# Fitting a minibinder to a peptidase C39 domain

An exposed strand needs hydrogen-bond partners, the hydrophobic side chains around it need cover, and nearby carboxylates need water or a countercharge. This site on a peptidase C39 domain-containing protein from Chryseobacterium posed all three demands to a 94-residue minibinder.

Target sequence: MIEKNNYLTSFNFLLKKFIQQNIKVKKIKDYHIPVEDYNFFSFYNILKDDFDIEAMVVRLEHEDLEELPFPAIAFLKINGGSFVLINDYKDGKVYWENEVYGRQINTFSLFKRISDNVFLIS

Starting binder: SKGATIEFEFYAKKGEISDKMLLTFVRLLARKLERLNGGIKYTEKDIDDGFKKFKKAFKSPESFAKFLEFTNNIDFDKKTYTVSSLLEEFLESQ

This is the structural model for those sequences.
Amino acid sequence: MIEKNNYLTSFNFLLKKFIQQNIKVKKIKDYHIPVEDYNFFSFYNILKDDFDIEAMVVRLEHEDLEELPFPAIAFLKINGGSFVLINDYKDGKVYWENEVYGRQINTFSLFKRISDNVFLIS
Amino acid sequence: SKGATIEFEFYAKKGEISDKMLLTFVRLLARKLERLNGGIKYTEKDIDDGFKKFKKAFKSPESFAKFLEFTNNIDFDKKTYTVSSLLEEFLESQ
Repeated sequence: MIEKNNYLTSFNFLLKKFIQQNIKVKKIKDYHIPVEDYNFFSFYNILKDDFDIEAMVVRLEHEDLEELPFPAIAFLKINGGSFVLINDYKDGKVYWENEVYGRQINTFSLFKRISDNVFLIS
Repeated sequence: SKGATIEFEFYAKKGEISDKMLLTFVRLLARKLERLNGGIKYTEKDIDDGFKKFKKAFKSPESFAKFLEFTNNIDFDKKTYTVSSLLEEFLESQ
């Protein structure tokens, strides 16, 4: 059994990118959360409490993706579950990234099979 | 069958909902209602009119959260809703 702290790297990667696209800030310190708190509410509460960033966590149908403001944080059912930052949706393609997979492009068809249809938006 | 339910936690600066966020919500709601109503499309004017009504109705995040809970209990198979008629039914239920 090897304990991995890569979830904190993923959490902080997404949090910092999301904040920096919503407000001008130069430096955002790393957050420590228990692994059981790696969920949409931890993102939401930090954005609210520490950065005064207005956000919603919404459950959508796949067809609603084109109406979302980007960036958005989403959860993909890959590799045991992965939070990601969706940067754009255009021409039937979803553009996303996280610290583990880097920048990825999926067709809408593939994306809808792996998304849990929950999104954090601002 | 389950309708177009939007489940979310919401935070608004200074105790009010921003115009950007409320307009985003109204667009998402309108798209869901379009699908339930056989795909009749809402114009940008319809969305803007809905936004203005929602802005007038919801002065606080708390009242908006109650609206969201209300929509979670709606059986969209039993009645056809517009953005406006859904809001009106909520306001009358309060």

At the start, the binder's first strand paired with the target at Val57, while its first helix lay across target Met56 and Leu60 and reached the acidic Glu61, Asp64 and Glu67. Each variant was compared with the working design, the best one up to that point. All structures and outcomes came from prediction, and none was measured in an assay.

## 1. R31E

The R31E variant was predicted to be a far weaker binder than the starting design. Binder Arg31 had rested against target Glu67 and formed a salt bridge with it, whereas the mutant had no reliable placement. Repulsion between the two carboxylates was the likely cause, and arginine stayed.

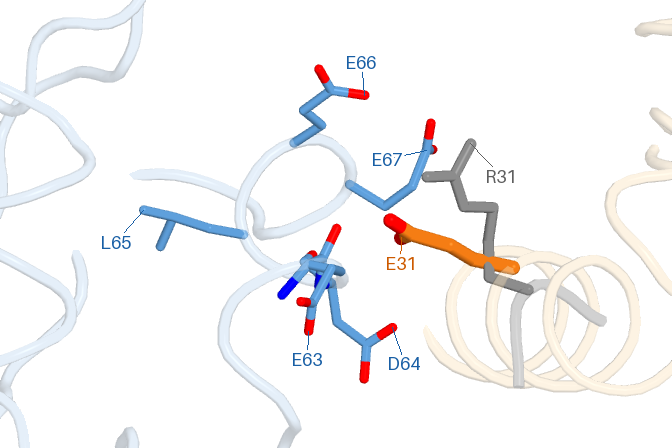
R31E near target Asp64 and Glu67, with the old side chain gray, the new one orange and target residues blue. The close-ups each come from a single predicted structure, whose polar contacts are dashed; the text counts only contacts that most of the models share.

## 2. A12L

With A12L, the modelled interface bound about as well as before. Binder Ala12, on the first strand, had only grazed target Glu54, and leucine found no lasting partner. The extra bulk apparently bought nothing and was not kept.

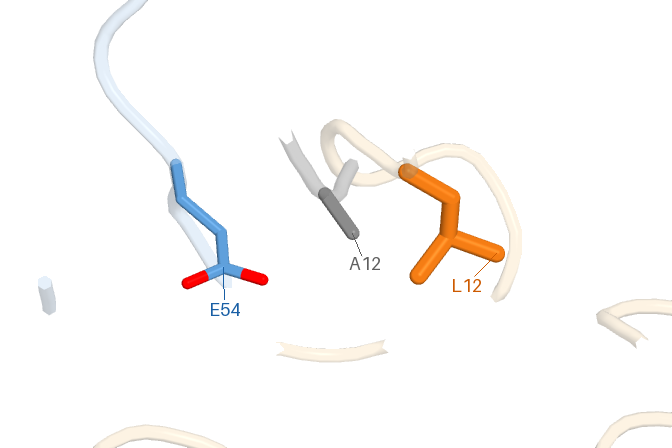
A12L beside target Glu54.

## 3. Y11F+L28K

For predicted binding, Y11F+L28K was very harmful. Binder Tyr11 had lain against target Tyr44 and hydrogen-bonded to it through its own backbone, while Leu28, on the binder's helix, met target Leu60. The variant could not be placed with confidence and was dropped. A charge facing leucine seemed a plausible cause, but the lost hydroxyl could also have mattered.

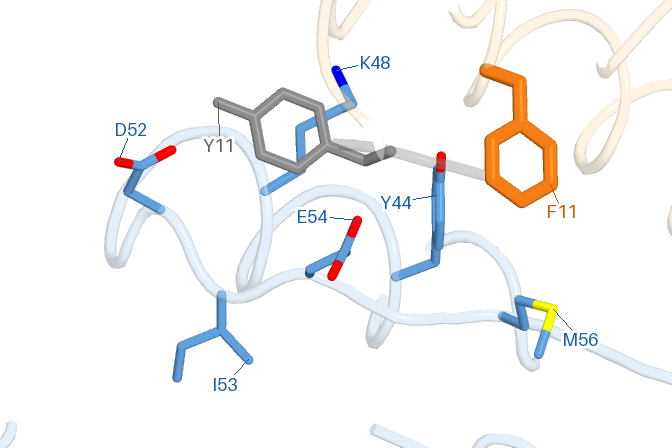
Y11F, overlaid on the earlier design's pose, near target Tyr44, Glu54 and Met56.

## 4. L28H

When L28H was applied, predicted binding fell steeply. No dependable complex emerged after histidine replaced the leucine facing target Leu60, suggesting that a polar ring suited this hydrophobic spot poorly. The starting design remained in place.

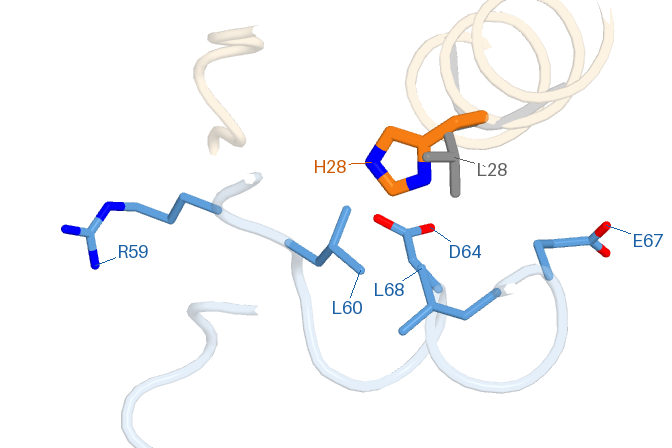
L28H, overlaid on the earlier design's pose, near target Leu60, Glu67 and Leu68.

## 5. A12S

The effect of A12S on computed binding was positive. Where alanine had brushed target Glu54, binder Ser12 made a backbone hydrogen bond to target Tyr44, although binder Arg35 lost its salt bridge to target Glu61. Since leucine had made no difference here, a small polar residue may have helped the strand settle. This became the working design.

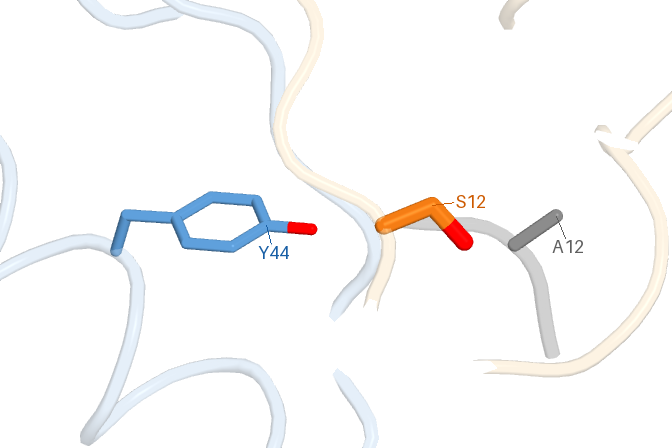
A12S beside target Tyr44, with the old binder overlaid on the new pose.

## 6. E9M+L28Y

The E9M+L28Y variant was modelled as a weaker binder than the working design. Binder Met9 kept the backbone pairing with target Val57 and added packing against it and target Val118. Binder Tyr28 retained target Leu60 but traded Leu68 for Asp64 and Glu67, hydrogen-bonding to the latter's backbone. Binder Tyr11 also lost its packing against target Tyr44. The cost could not be assigned to either mutation, and both were discarded.

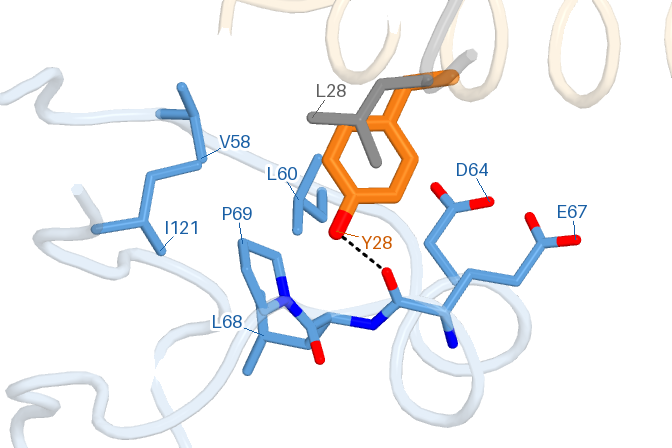
L28Y among target Leu60, Asp64, Glu67 and Leu68.

## 7. E9I+F10G

With E9I+F10G, the interface was predicted to bind better. Binder Ile9 preserved the strand pairing and, unlike glutamate, nestled against target Phe41, Val57, Arg59 and Val118. Binder Gly10 gave up phenylalanine's contact with target Met56 but gained a backbone hydrogen bond with Val57, while binder Tyr11 shifted from target Tyr44 to Glu54.

A β-branched hydrophobe suits a strand, and removing the neighbouring ring may have let the backbones approach, though neither mutation was tested alone. Both were carried forward.

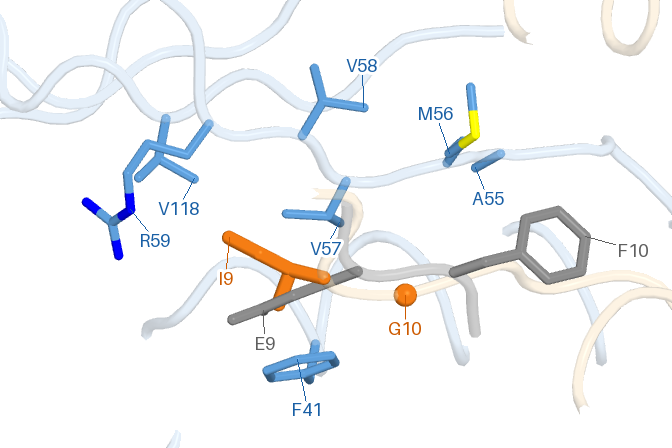
E9I+F10G against target Phe41, Met56, Val57, Arg59 and Val118.

## 8. L28Y

For computed binding, L28Y alone was severely harmful. Binder Leu28 had been touching target Leu68, and tyrosine left the binder without a credible docking position. As with histidine, a polar group was probably hard to accommodate here. Leucine stayed.

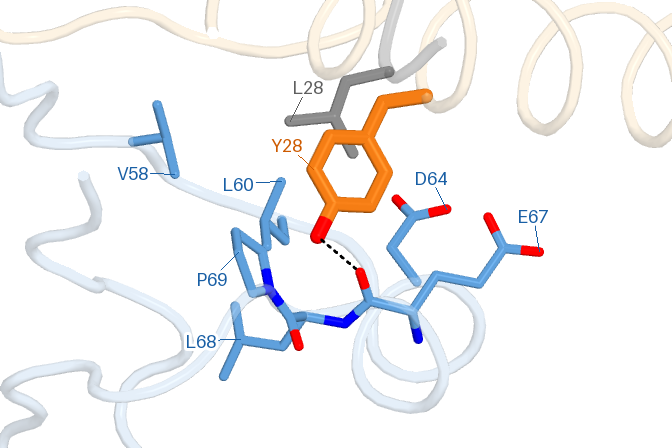
L28Y near target Leu60, Leu68 and Pro69.

## 9. I6M+R35N

When I6M+R35N was introduced, predicted binding stayed roughly flat. Binder Met6 lost isoleucine's contacts with target Leu60 and Asp64, and binder Asn35 replaced salt bridges to target Glu63 and Asp64 with a hydrogen bond to Glu63. A new salt bridge from binder Arg27 to target Glu67 may have compensated. The pair was not adopted.

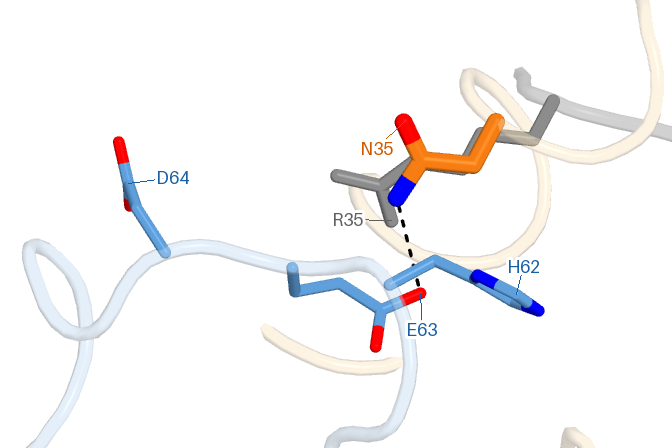
R35N beside target Glu63 and Asp64.

## 10. K14R+I17Q

The predicted effect of K14R+I17Q was strongly negative. In the loop after the binder's first strand, Arg14 lost lysine's faint contact with target Lys48, while Gln17 skimmed target Glu54 as isoleucine had. These small differences hardly explained the drop. The loop may have shifted, since binder Ser12 lost its backbone pairing with target Ala55 and binder Met21 left target Ile121. Neither mutation was retained.

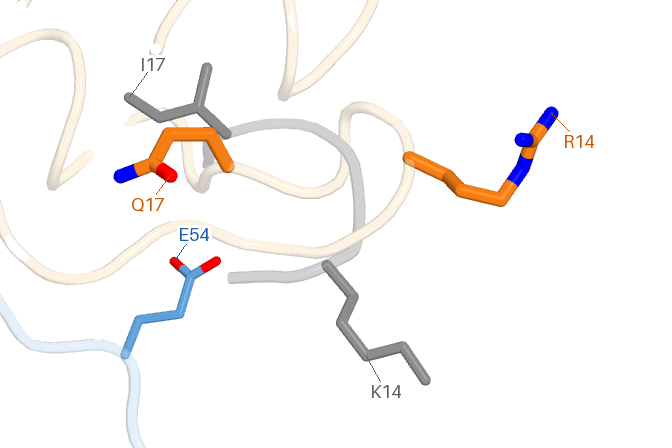
K14R+I17Q near target Glu54, with the old binder overlaid on the new pose.

## 11. I6L+F76Y

The I6L+F76Y variant was predicted to be a stronger binder than the working design. Binder Ile6 had leaned on target Leu60 and Asp64, whereas leucine made only glancing contacts. However, neighbouring Thr5 now lay against target Arg59 and Leu60 and paired with the backbone of Glu61, which perhaps extended the strand's grip. Binder position 76 had no persistent target contact before or after, but an indirect contribution could not be excluded. Both mutations were kept.

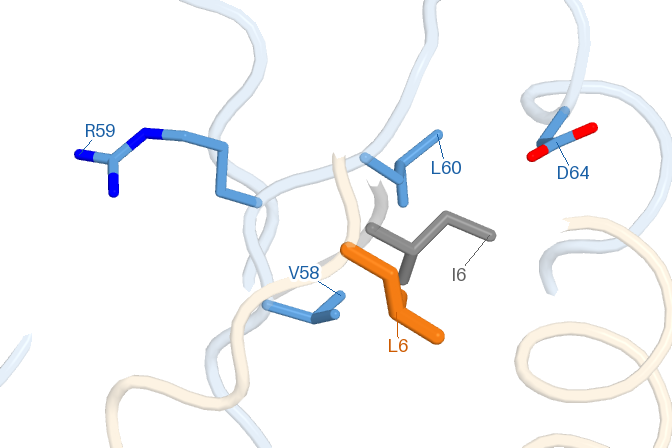
I6L near target Val58, Arg59, Leu60 and Asp64.

## 12. I17P

With I17P, the modelled interface bound better. Like isoleucine, binder Pro17 scarcely reached target Glu54. Nearby, binder Lys14 gained packing and a hydrogen bond at target Asp49, and binder Lys20 settled against target Ser122, although binder Phe8 and Phe64 lost hydrophobic contacts. Proline restricts the backbone and may have held the loop in a favourable shape. It joined the working design.

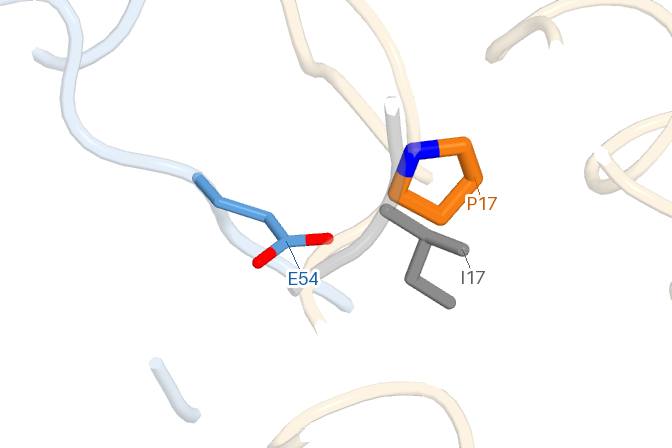
I17P beside target Glu54.

## 13. E7R+R35H

For predicted binding, E7R+R35H was harmful. Binder Arg7 kept the backbone pairing with target Arg59 but lost glutamate's salt bridge to it, bringing like charges together. Binder His35 exchanged a salt bridge to target Asp64 for a hydrogen bond and packing, and binder Thr5 lost its pairing with target Glu61. Poorer charge matching at either mutated position could have been responsible. The pair was dropped.

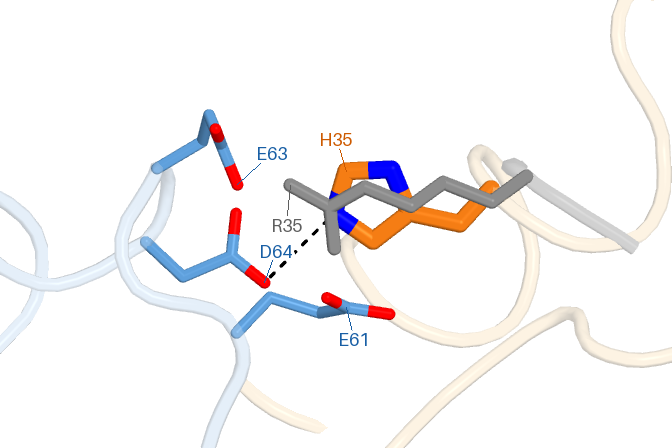
R35H near target Glu61, Glu63 and Asp64.

## 14. L28F

When L28F was applied, computed binding stayed about level. Binder Phe28 still met target Leu60 and Glu67 and reached Ile121 in place of Leu68. Tolerance of this ring suggested that polarity, more than size, had counted against histidine and tyrosine. The working design kept leucine.

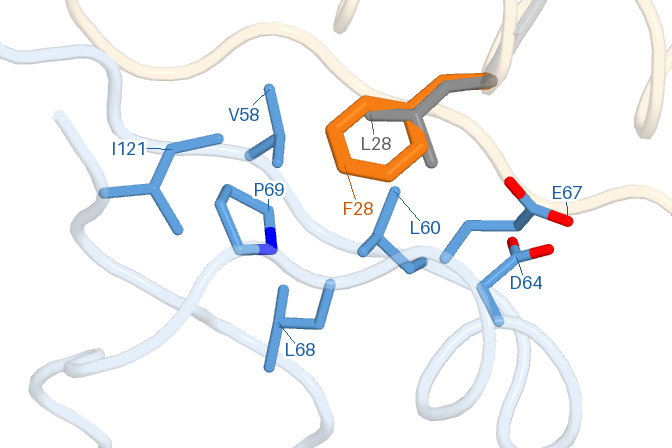
L28F among target Leu60, Glu67, Leu68 and Ile121.

## 15. F8M+S18V

The effect of F8M+S18V on predicted binding was sharply negative, and no trustworthy complex emerged. Binder Phe8 had only lightly touched target Val57 and Val58, whereas binder Ser18 had hydrogen-bonded to target Glu54 through both backbone and side chain. Valine's lack of a hydroxyl offered one explanation, though the phenylalanine might also have supported the binder's fold. Both original residues stayed.

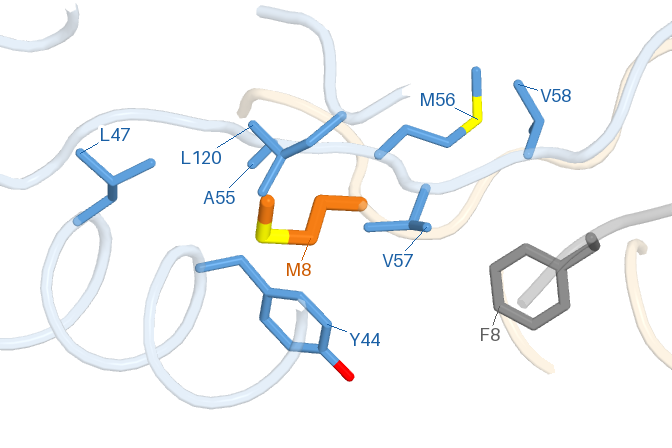
F8M, overlaid on the earlier design's pose, near target Met56, Val57 and Val58.

## 16. Y11L

The Y11L variant was modelled as a much weaker binder than the working design. Binder Tyr11 had hydrogen-bonded to target Glu54 and covered both it and Met56. Leucine still touched Glu54 and gained a backbone hydrogen bond to target Tyr44, but lost tyrosine's other interactions. Binder Ala4 and Thr5 also lost hydrogen bonds to target Glu61, so the tyrosine may have helped seat the whole strand. Tyrosine was retained.

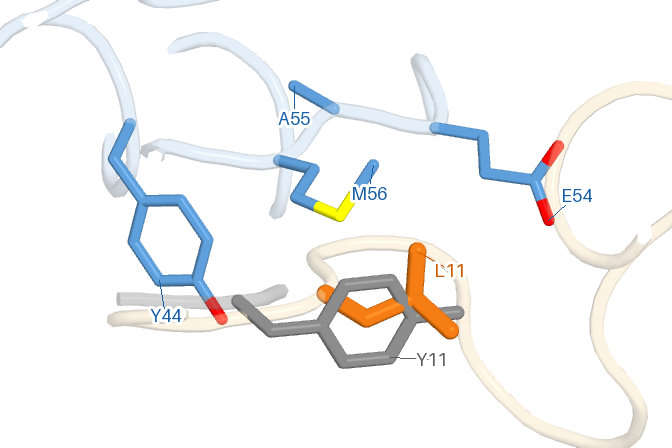
Y11L near target Tyr44, Glu54 and Met56.

## The resulting design and the target's preferences

The best design was variant 12, carrying I6L+E9I+F10G+A12S+I17P+F76Y. It was predicted to bind far better than the start, through a confidently modelled interface.

Final sequence: SKGATLEFIGYSKKGEPSDKMLLTFVRLLARKLERLNGGIKYTEKDIDDGFKKFKKAFKSPESFAKFLEFTNNIDYDKKTYTVSSLLEEFLESQ

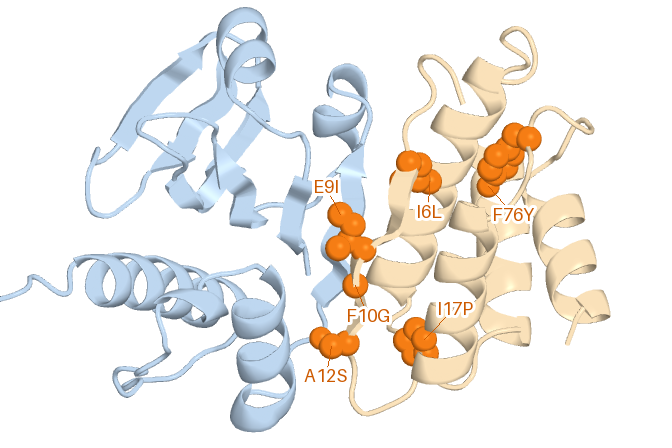
The final complex, with the target pale blue, the binder pale orange and side chains that differ from the start as orange spheres.

The predictions favoured a binder strand paired along target Ala55, Val57, Arg59 and Glu61. On the binder, that meant hydrophobic Ile9 together with Gly10, the ring and hydroxyl of Tyr11 against target Met56 and Glu54, and a small polar residue at position 12. In the following loop, the favoured design had proline at 17 and kept the Ser18 hydroxyl on target Glu54.

Along the binder's helix, Met21 covered target Met56 and Ile121, and position 28 called for a nonpolar side chain, leucine or phenylalanine, against target Leu60. Complementary charges completed the interface, with binder Glu7 facing target Arg59, binder Arg31 facing target Glu67, and the apparently more replaceable binder Arg35 facing target Asp64. The predictions argued against an acid at binder position 31, polar groups at 28 and leucine at 11, and, less certainly because the mutations came in pairs, against reversing the charge at 7 or removing the hydroxyl at 18.